Minibinder designs against bacterial 3-phosphoglycerate dehydrogenase

The binder covers a surface of 3-phosphoglycerate dehydrogenase made mostly of loops: the C-terminal tail, a neighbouring helix and a polar loop from the middle of the chain. The binder is helical and 67 residues long. Every structure and binding outcome here comes from computation, and none from experiment.

Target sequence: MKILICDKLDSFAIQELNKMGTCIDISSEENKSEILLEQIPDADLVFIRSATSIDKEVIDAGVNLKIIARCGVGLDNVDIIEATKRGIHVTNSPEANIISVAELTVGLIIAGARNLIQGNNSLKQKKWDRSALTGIELYEKTLGFVGFGRVARLVASRMQSFGMKIVFFDPYIDESTQNETKMELDELLQKSDVVSLHVVKNKETINLISKEKLSLMKQDAIIINTSRGGVVDESEVLRLVDNGKLFSAALDVYEQEPPEYTKQLTESDSITLPHLGASTREAQLKAGSDTVQNVVSILNGDFSSSVNAVDF

Starting binder: STSEFYNGMTIEEKMEFLSGKFVFYDDEYYVAIGKGSSPEVIEFYRERVEKVREMYLAAKEEKERLQ

Computed backbone of the complex, before any changes:
Amino acid sequence: MKILICDKLDSFAIQELNKMGTCIDISSEENKSEILLEQIPDADLVFIRSATSIDKEVIDAGVNLKIIARCGVGLDNVDIIEATKRGIHVTNSPEANIISVAELTVGLIIAGARNLIQGNNSLKQKKWDRSALTGIELYEKTLGFVGFGRVARLVASRMQSFGMKIVFFDPYIDESTQNETKMELDELLQKSDVVSLHVVKNKETINLISKEKLSLMKQDAIIINTSRGGVVDESEVLRLVDNGKLFSAALDVYEQEPPEYTKQLTESDSITLPHLGASTREAQLKAGSDTVQNVVSILNGDFSSSVNAVDF
Amino acid sequence: STSEFYNGMTIEEKMEFLSGKFVFYDDEYYVAIGKGSSPEVIEFYRERVEKVREMYLAAKEEKERLQ
Repeated sequence: MKILICDKLDSFAIQELNKMGTCIDISSEENKSEILLEQIPDADLVFIRSATSIDKEVIDAGVNLKIIARCGVGLDNVDIIEATKRGIHVTNSPEANIISVAELTVGLIIAGARNLIQGNNSLKQKKWDRSALTGIELYEKTLGFVGFGRVARLVASRMQSFGMKIVFFDPYIDESTQNETKMELDELLQKSDVVSLHVVKNKETINLISKEKLSLMKQDAIIINTSRGGVVDESEVLRLVDNGKLFSAALDVYEQEPPEYTKQLTESDSITLPHLGASTREAQLKAGSDTVQNVVSILNGDFSSSVNAVDF
Repeated sequence: STSEFYNGMTIEEKMEFLSGKFVFYDDEYYVAIGKGSSPEVIEFYRERVEKVREMYLAAKEEKERLQ
């Protein structure tokens, strides 16, 4: 079996791939696009991250190609349509970042409650505005989750150690495992001191936290979105922080990425990050190891991790 | 072999597998719209959402007939 490695993988992933076949690593080559086209005709497997595209030209040349393995979540750099037409499985690592996203979410809750970003910036402006930066204590406050999947559960576990009360809204999850209370969305918004969004993006979740839903939130509430852009009215969140209805907000994701750099966005006291949820060394390592495991499973006839198995 | 994999599942395993694919394709569909992906990519995911929904409903009906 010939294995083409187009982007750098960790040594453990390469060690496992060497047990499966002959690895050809082109990740350090300056003429990578040309070498990819030269090497792909004989390849059975190709491994990429974000820097390499597997487009129609590559797929057409890949006459022996069985699996395209994307070490990460995003699939924009893979021509899924052509791969599917050619009977080539595509697999990725959709859960590689869940710990990293949970940790960032915990950090954003604290940073929003204690004005960490604004406080740090104020000294760089030669200011000592302690009274203007008075925060809120999280102890015995209510943390409401909109969506209660794996990331949300990790955040909940960690924030319970801060003494927070956990409530959640999820139309598909009924069970509580750690003294969490299920609520309807409107009640959750009315009772929560901090609201954290953890939903997938679909017809039901686009603008789920609308302008009208945001109006239900408590005076001085905090809202955090590390899930998907467009699930909350982002412009209204920024407006509500600016007028003092919301104490703070944190956005790591946006309906358009990158967002339009309006005055509202660039001058907001809200915490706004450039989609950093998966940006850790550990998530990148897990993306590699998870994807290798998914390839092994597909080769052994377990197609659960194949993005496009339903088409074959 | 993908047919063998799917047909070898219990009805409950099929429904769980299809639910996971539905959630995945539905998310990718709306993400593709938000990124301004090509109409062909958007339609690719939309078609799979519907295909998996139909497969799920067929499995659910079979489960109900056996009960």

Each design applies one or two swaps to the baseline, the best binder so far. Residues numbered up to 67 belong to the binder, and all higher numbers here belong to the target.

Design 1. With Tyr30→Ile and Glu40→Ser, predicted binding falls below the baseline. Tyr30, in the second helix, lies against target Lys201, Asn202, Lys203 and Ile206, whereas the shorter isoleucine reaches only Asn202 and Lys203. Glu40, in the third helix, grazes Ile81, and serine makes no lasting contact. Contacts also shift elsewhere, including loss of the salt bridge from Lys35 to target Asp76. Reduced coverage of the loop is a plausible cause, but the two swaps cannot be separated.

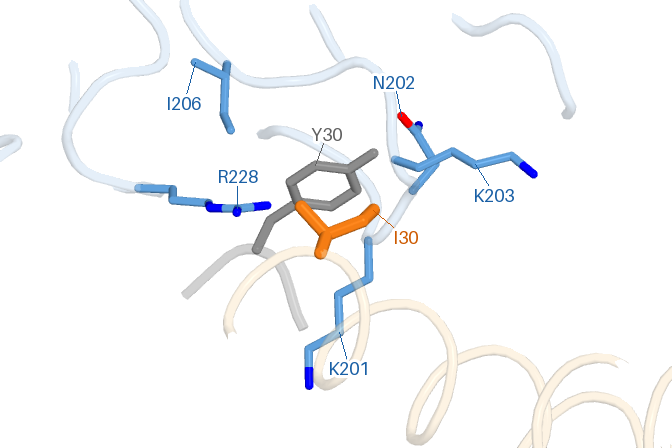
Tyr30→Ile beside target Lys201, Asn202, Lys203, Ile206 and Arg228, with the old side chain gray, the new one orange and target residues blue. Throughout, dashed lines are the polar contacts of just the one model drawn; the text goes by what most predictions agree on, which may be fewer bonds.

Design 2. With Asp26→Glu in place, the binder is predicted to outbind the baseline. Both side chains rest against target Asn202 from the second helix, so the contacts do not explain the gain. Glutamate keeps the charge and adds a methylene, which may let it sit more comfortably. This becomes the baseline.

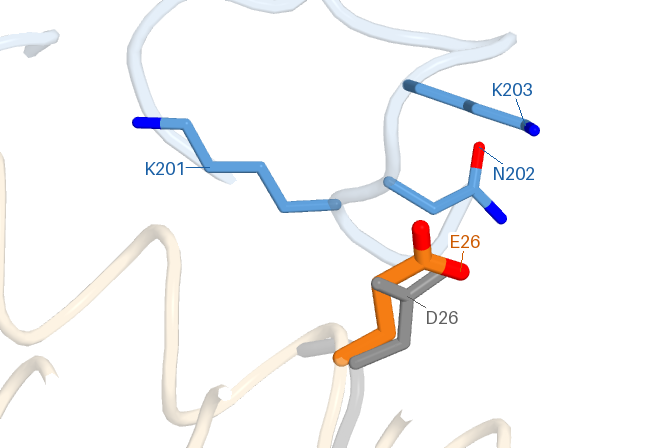
Asp26→Glu beside target Lys201, Asn202 and Lys203.

Design 3. Carrying Tyr45→Leu, the binder is expected to bind worse than the baseline. Tyr45, in the third helix, only brushes target Leu75 and Ile80, while leucine settles against Ile81. That new hydrophobic contact leaves the decline unexplained, though the ring may help support the binder's own fold. Tyr45 stays.

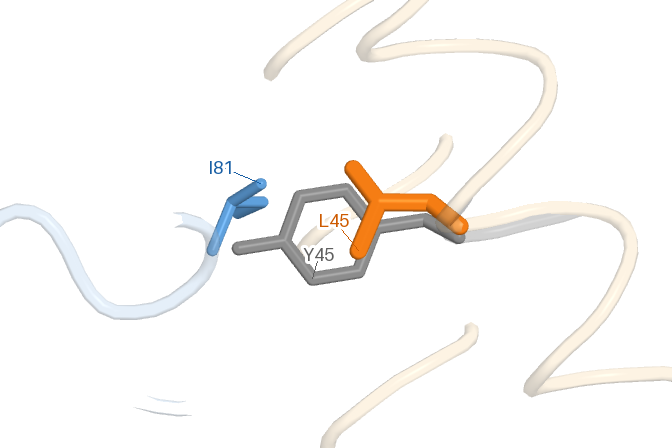
Tyr45→Leu near target Ile81, with the old binder laid onto the new pose.

Design 4. Phe24→Ile: modelled binding deteriorates sharply against the baseline. Phe24 extends from the second helix to Val307 in the target's tail, but isoleucine holds no stable contact. Thr2 and Phe17 also lose contacts with the tail, although Arg48 gains some. The shorter, β-branched side chain probably cannot fill the ring's space, and the swap is dropped.

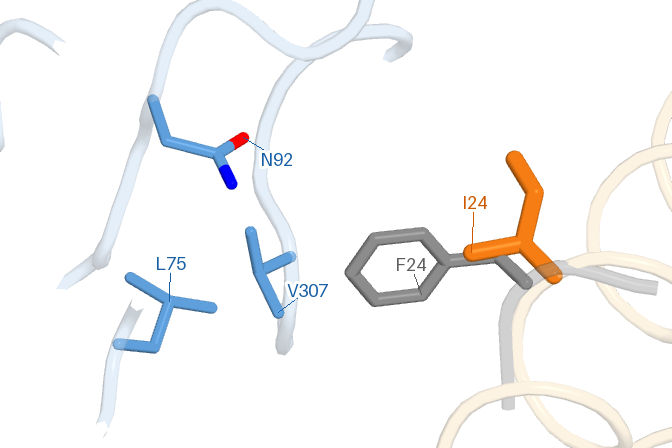
Phe24→Ile with target Leu75, Asn92 and Val307.

Design 5. Phe17→Asn, placed in the baseline, shifts predicted binding very unfavorably. Phe17, in the second helix, presses against target Ser304, which the small, polar asparagine hardly reaches. A new contact between Thr2 and target Ala309 does not compensate. The ring likely supplies nonpolar bulk against the tail, and it is retained.

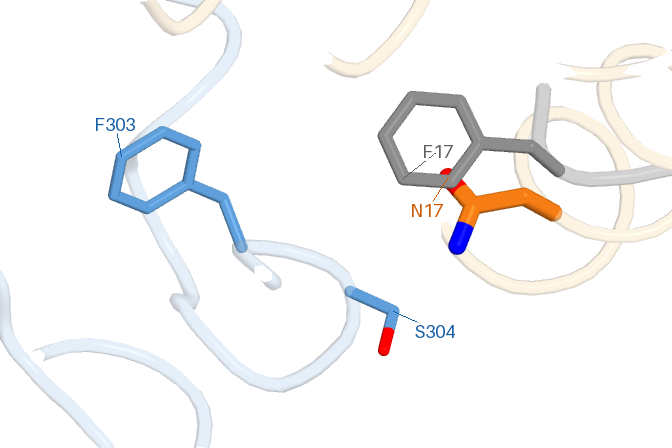
Phe17→Asn beside target Phe303 and Ser304.

Design 6. The pair Phe5→Lys and Val52→Tyr is predicted to underperform the baseline by a wide margin. In the baseline, Phe5 in the first helix covers target Asp302, Phe303 and Ser304, and Val52 in the third meets Val310. The variant cannot be placed reliably on the target, so its contacts are unknown. Replacing a ring with a charge, or crowding the valine's space, could each be responsible. Neither swap is kept.

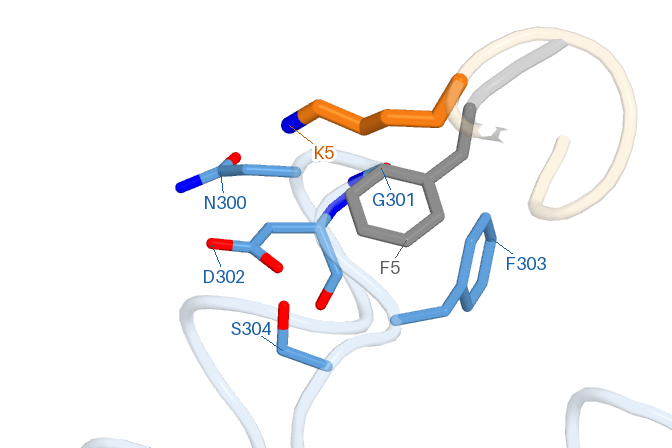
Phe5→Lys near target Asp302, Phe303 and Ser304, with the variant laid onto the earlier design's pose.

Design 7. With Arg48→Gln, the binder appears in the model to fall far short of the baseline. Arg48, in the third helix, forms a salt bridge with target Asp311, whereas the shorter, neutral glutamine only skims it. Thr2 also loses its hydrogen bond to the Phe312 backbone, and Phe44 its contact with Thr84. The charge pair probably anchors this end of the tail, and Arg48 stays.

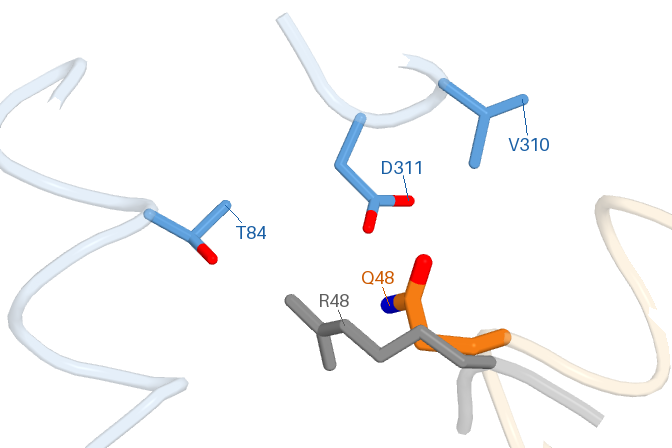
Arg48→Gln with target Thr84, Val310 and Asp311.

Design 8. Carrying Tyr30→His, the binder has weaker predicted binding than the baseline. Histidine stays against target Lys201 and Asn202 and adds hydrogen bonds to their backbone, but gives up Lys203 and Ile206. Nearby, Val23 loses Val200, and Asp27 loses its hydrogen bond to Lys201. Both histidine and the earlier isoleucine miss Ile206, suggesting that tyrosine's reach matters. Tyr30 is retained.

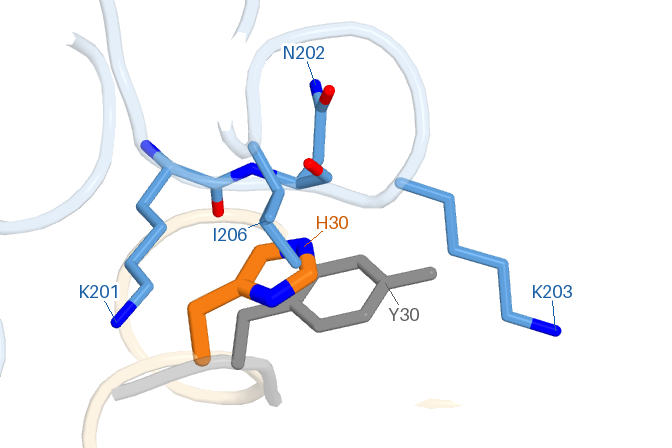
Tyr30→His beside target Lys201, Asn202, Lys203 and Ile206.

Design 9. Phe5→Leu with Glu40→Ser: computed binding drops steeply from the baseline. No dependable placement emerges to compare with Phe5's contacts on target Asp302 to Ser304, or with Glu40's light touch on Ile81. Leucine is hydrophobic but lacks a flat ring. The resemblance to design 6 casts suspicion on losing Phe5, although Glu40→Ser may contribute. Both swaps are dropped.

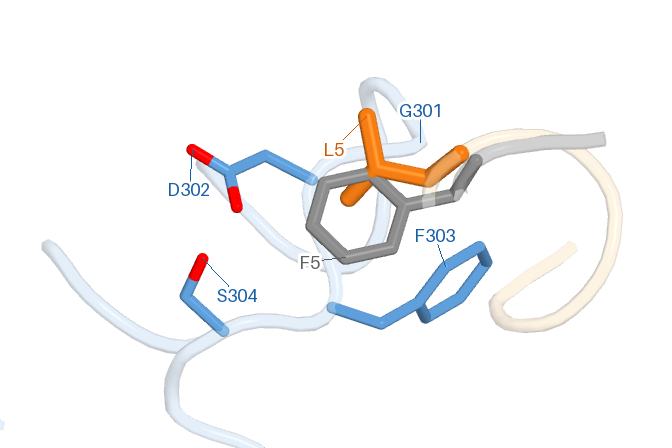
Phe5→Leu near target Asp302, Phe303 and Ser304, with the variant laid onto the earlier design's pose.

Design 10. Gly34→Ser and Phe44→Trp, placed in the baseline, shift predicted binding favorably. Tryptophan keeps phenylalanine's contacts with Ile80, Ile81 and Thr84 on the target helix and also reaches Asn308 in the tail. In the second helix, Gly34 lightly touches Glu255 to Glu257, and serine similarly grazes Lys201 and Glu255. The larger ring may help by spanning two target segments, and serine generally suits a helix better than glycine, but neither is tested alone. Both enter the baseline.

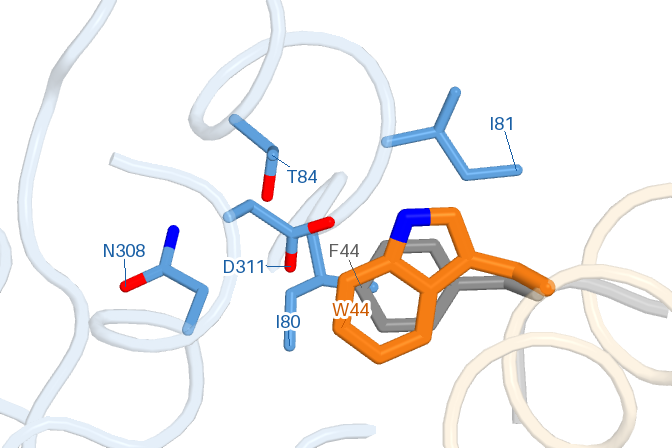
Phe44→Trp with target Ile80, Ile81, Thr84, Asn308 and Asp311.

Design 11. The swap Lys51→Thr roughly matches the baseline in predicted binding. Lys51, in the third helix, hydrogen-bonds to the backbone of target Val310 and pairs with Asp311, while threonine makes only faint contact with Val310. Val52 gains contact with Val310 as Tyr25 loses it, and Asp27 loses Val200. Lysine's polar contacts seem dispensable, perhaps because Arg48 still pairs with Asp311. The baseline keeps Lys51.

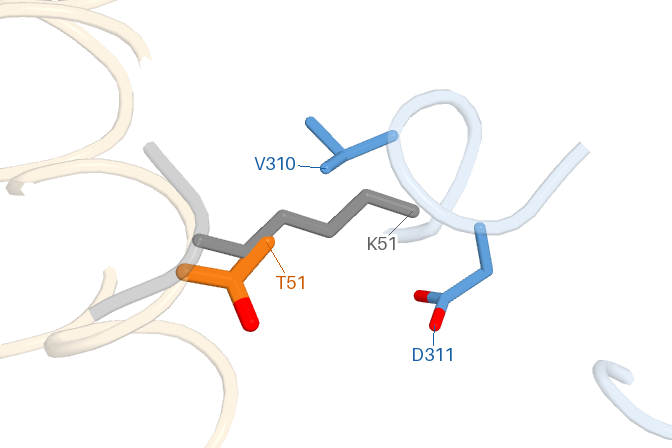
Lys51→Thr beside target Val310 and Asp311.

Design 12. With Arg48→Tyr in place, the binder is predicted to trail the baseline badly. Tyrosine lies against target Val310 and Asp311 and hydrogen-bonds to the backbone of Val307 and Val310, but the salt bridge is gone. Phe24, Tyr25 and Trp44 each lose a contact with the tail. Together with the glutamine result, this suggests that neutral contacts cannot replace the positive charge. Arg48 remains.

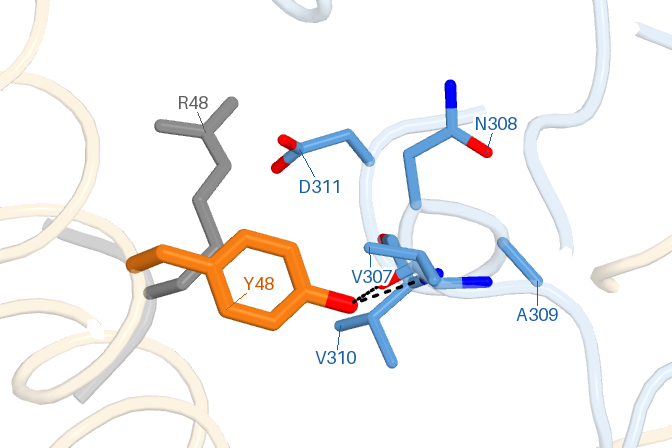
Arg48→Tyr beside the target's tail from Val307 to Asp311.

Design 13. Carrying Phe5→Ile and Ser34→Asp, the binder is expected to bind far worse than the baseline. Isoleucine keeps target Phe303 but loses Asp302 and Ser304. Aspartate turns serine's glancing contacts into a salt bridge with Lys201, though it also brings negative charge near Glu255. Losing Phe5 again coincides with a large decline, but always alongside a second swap, so its role remains an inference. Neither swap is kept.

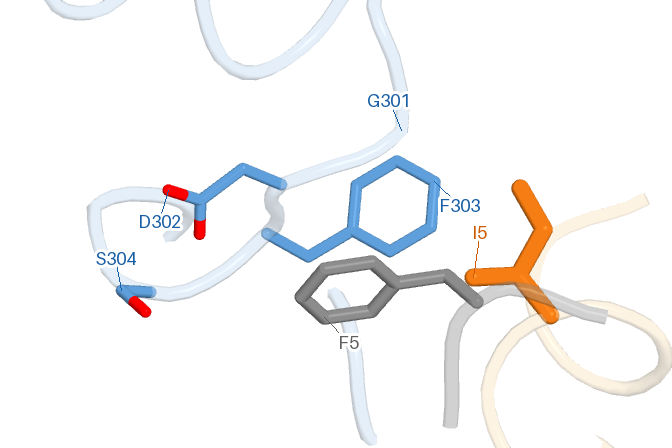
Phe5→Ile beside target Asp302, Phe303 and Ser304.

Design 14. Thr2→Ala with Val31→Asp: predicted binding improves over the baseline. At the start of the first helix, alanine keeps threonine's contacts with target Phe303 and Phe312 and adds Ala309, perhaps because it nestles closer. Val31, in the second helix, just touches Arg228. Aspartate makes no persistent contact, and Asp27 loses Val200. Longer-range attraction to Arg228 is possible, but the gain cannot be assigned to either swap. Both are carried forward.

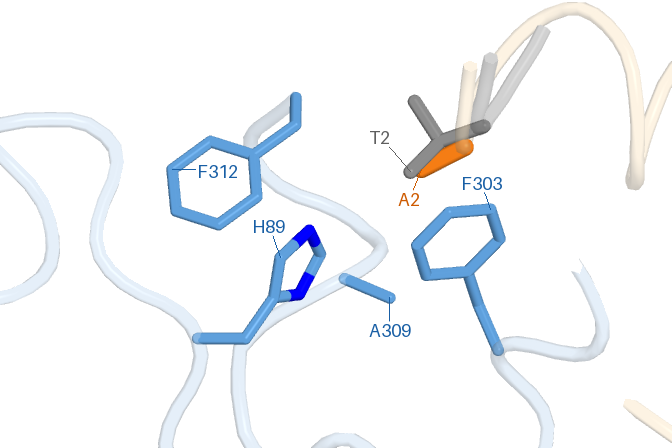
Thr2→Ala with target His89, Phe303, Ala309 and Phe312.

Design 14 is the best overall, combining Thr2→Ala, Asp26→Glu, Val31→Asp, Gly34→Ser and Phe44→Trp. It is predicted to bind far better than the starting binder, and its interface is modelled with confidence.

Final binder: SASEFYNGMTIEEKMEFLSGKFVFYEDEYYDAISKGSSPEVIEWYRERVEKVREMYLAAKEEKERLQ

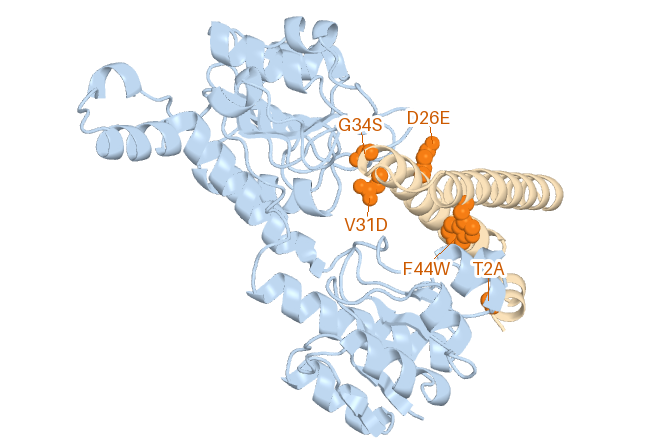
The whole final complex, with the target pale blue, the binder pale orange and side chains that differ from the start shown as orange spheres.

Along the target's tail, the predictions favor aromatic rings at binder positions 17 and 24, and probably 5, with arginine at 48 facing Asp311. Lys21 and Tyr25 hydrogen-bond to the tail's backbone, though neither is varied, and position 51 tolerates threonine. At the polar loop, the predictions favor glutamate at 26 and a long aromatic side chain at 30, while the unvaried Asp27 pairs with Arg228. Tryptophan at 44 against the target helix, serine at 34, alanine at 2 and aspartate at 31 are supported only in their tested pairs. The changes to avoid are replacing the rings at 5, 17, 24, 30 or 45 with the smaller or non-aromatic side chains tried here, and neutralizing Arg48, even when the replacement offers new hydrogen bonds.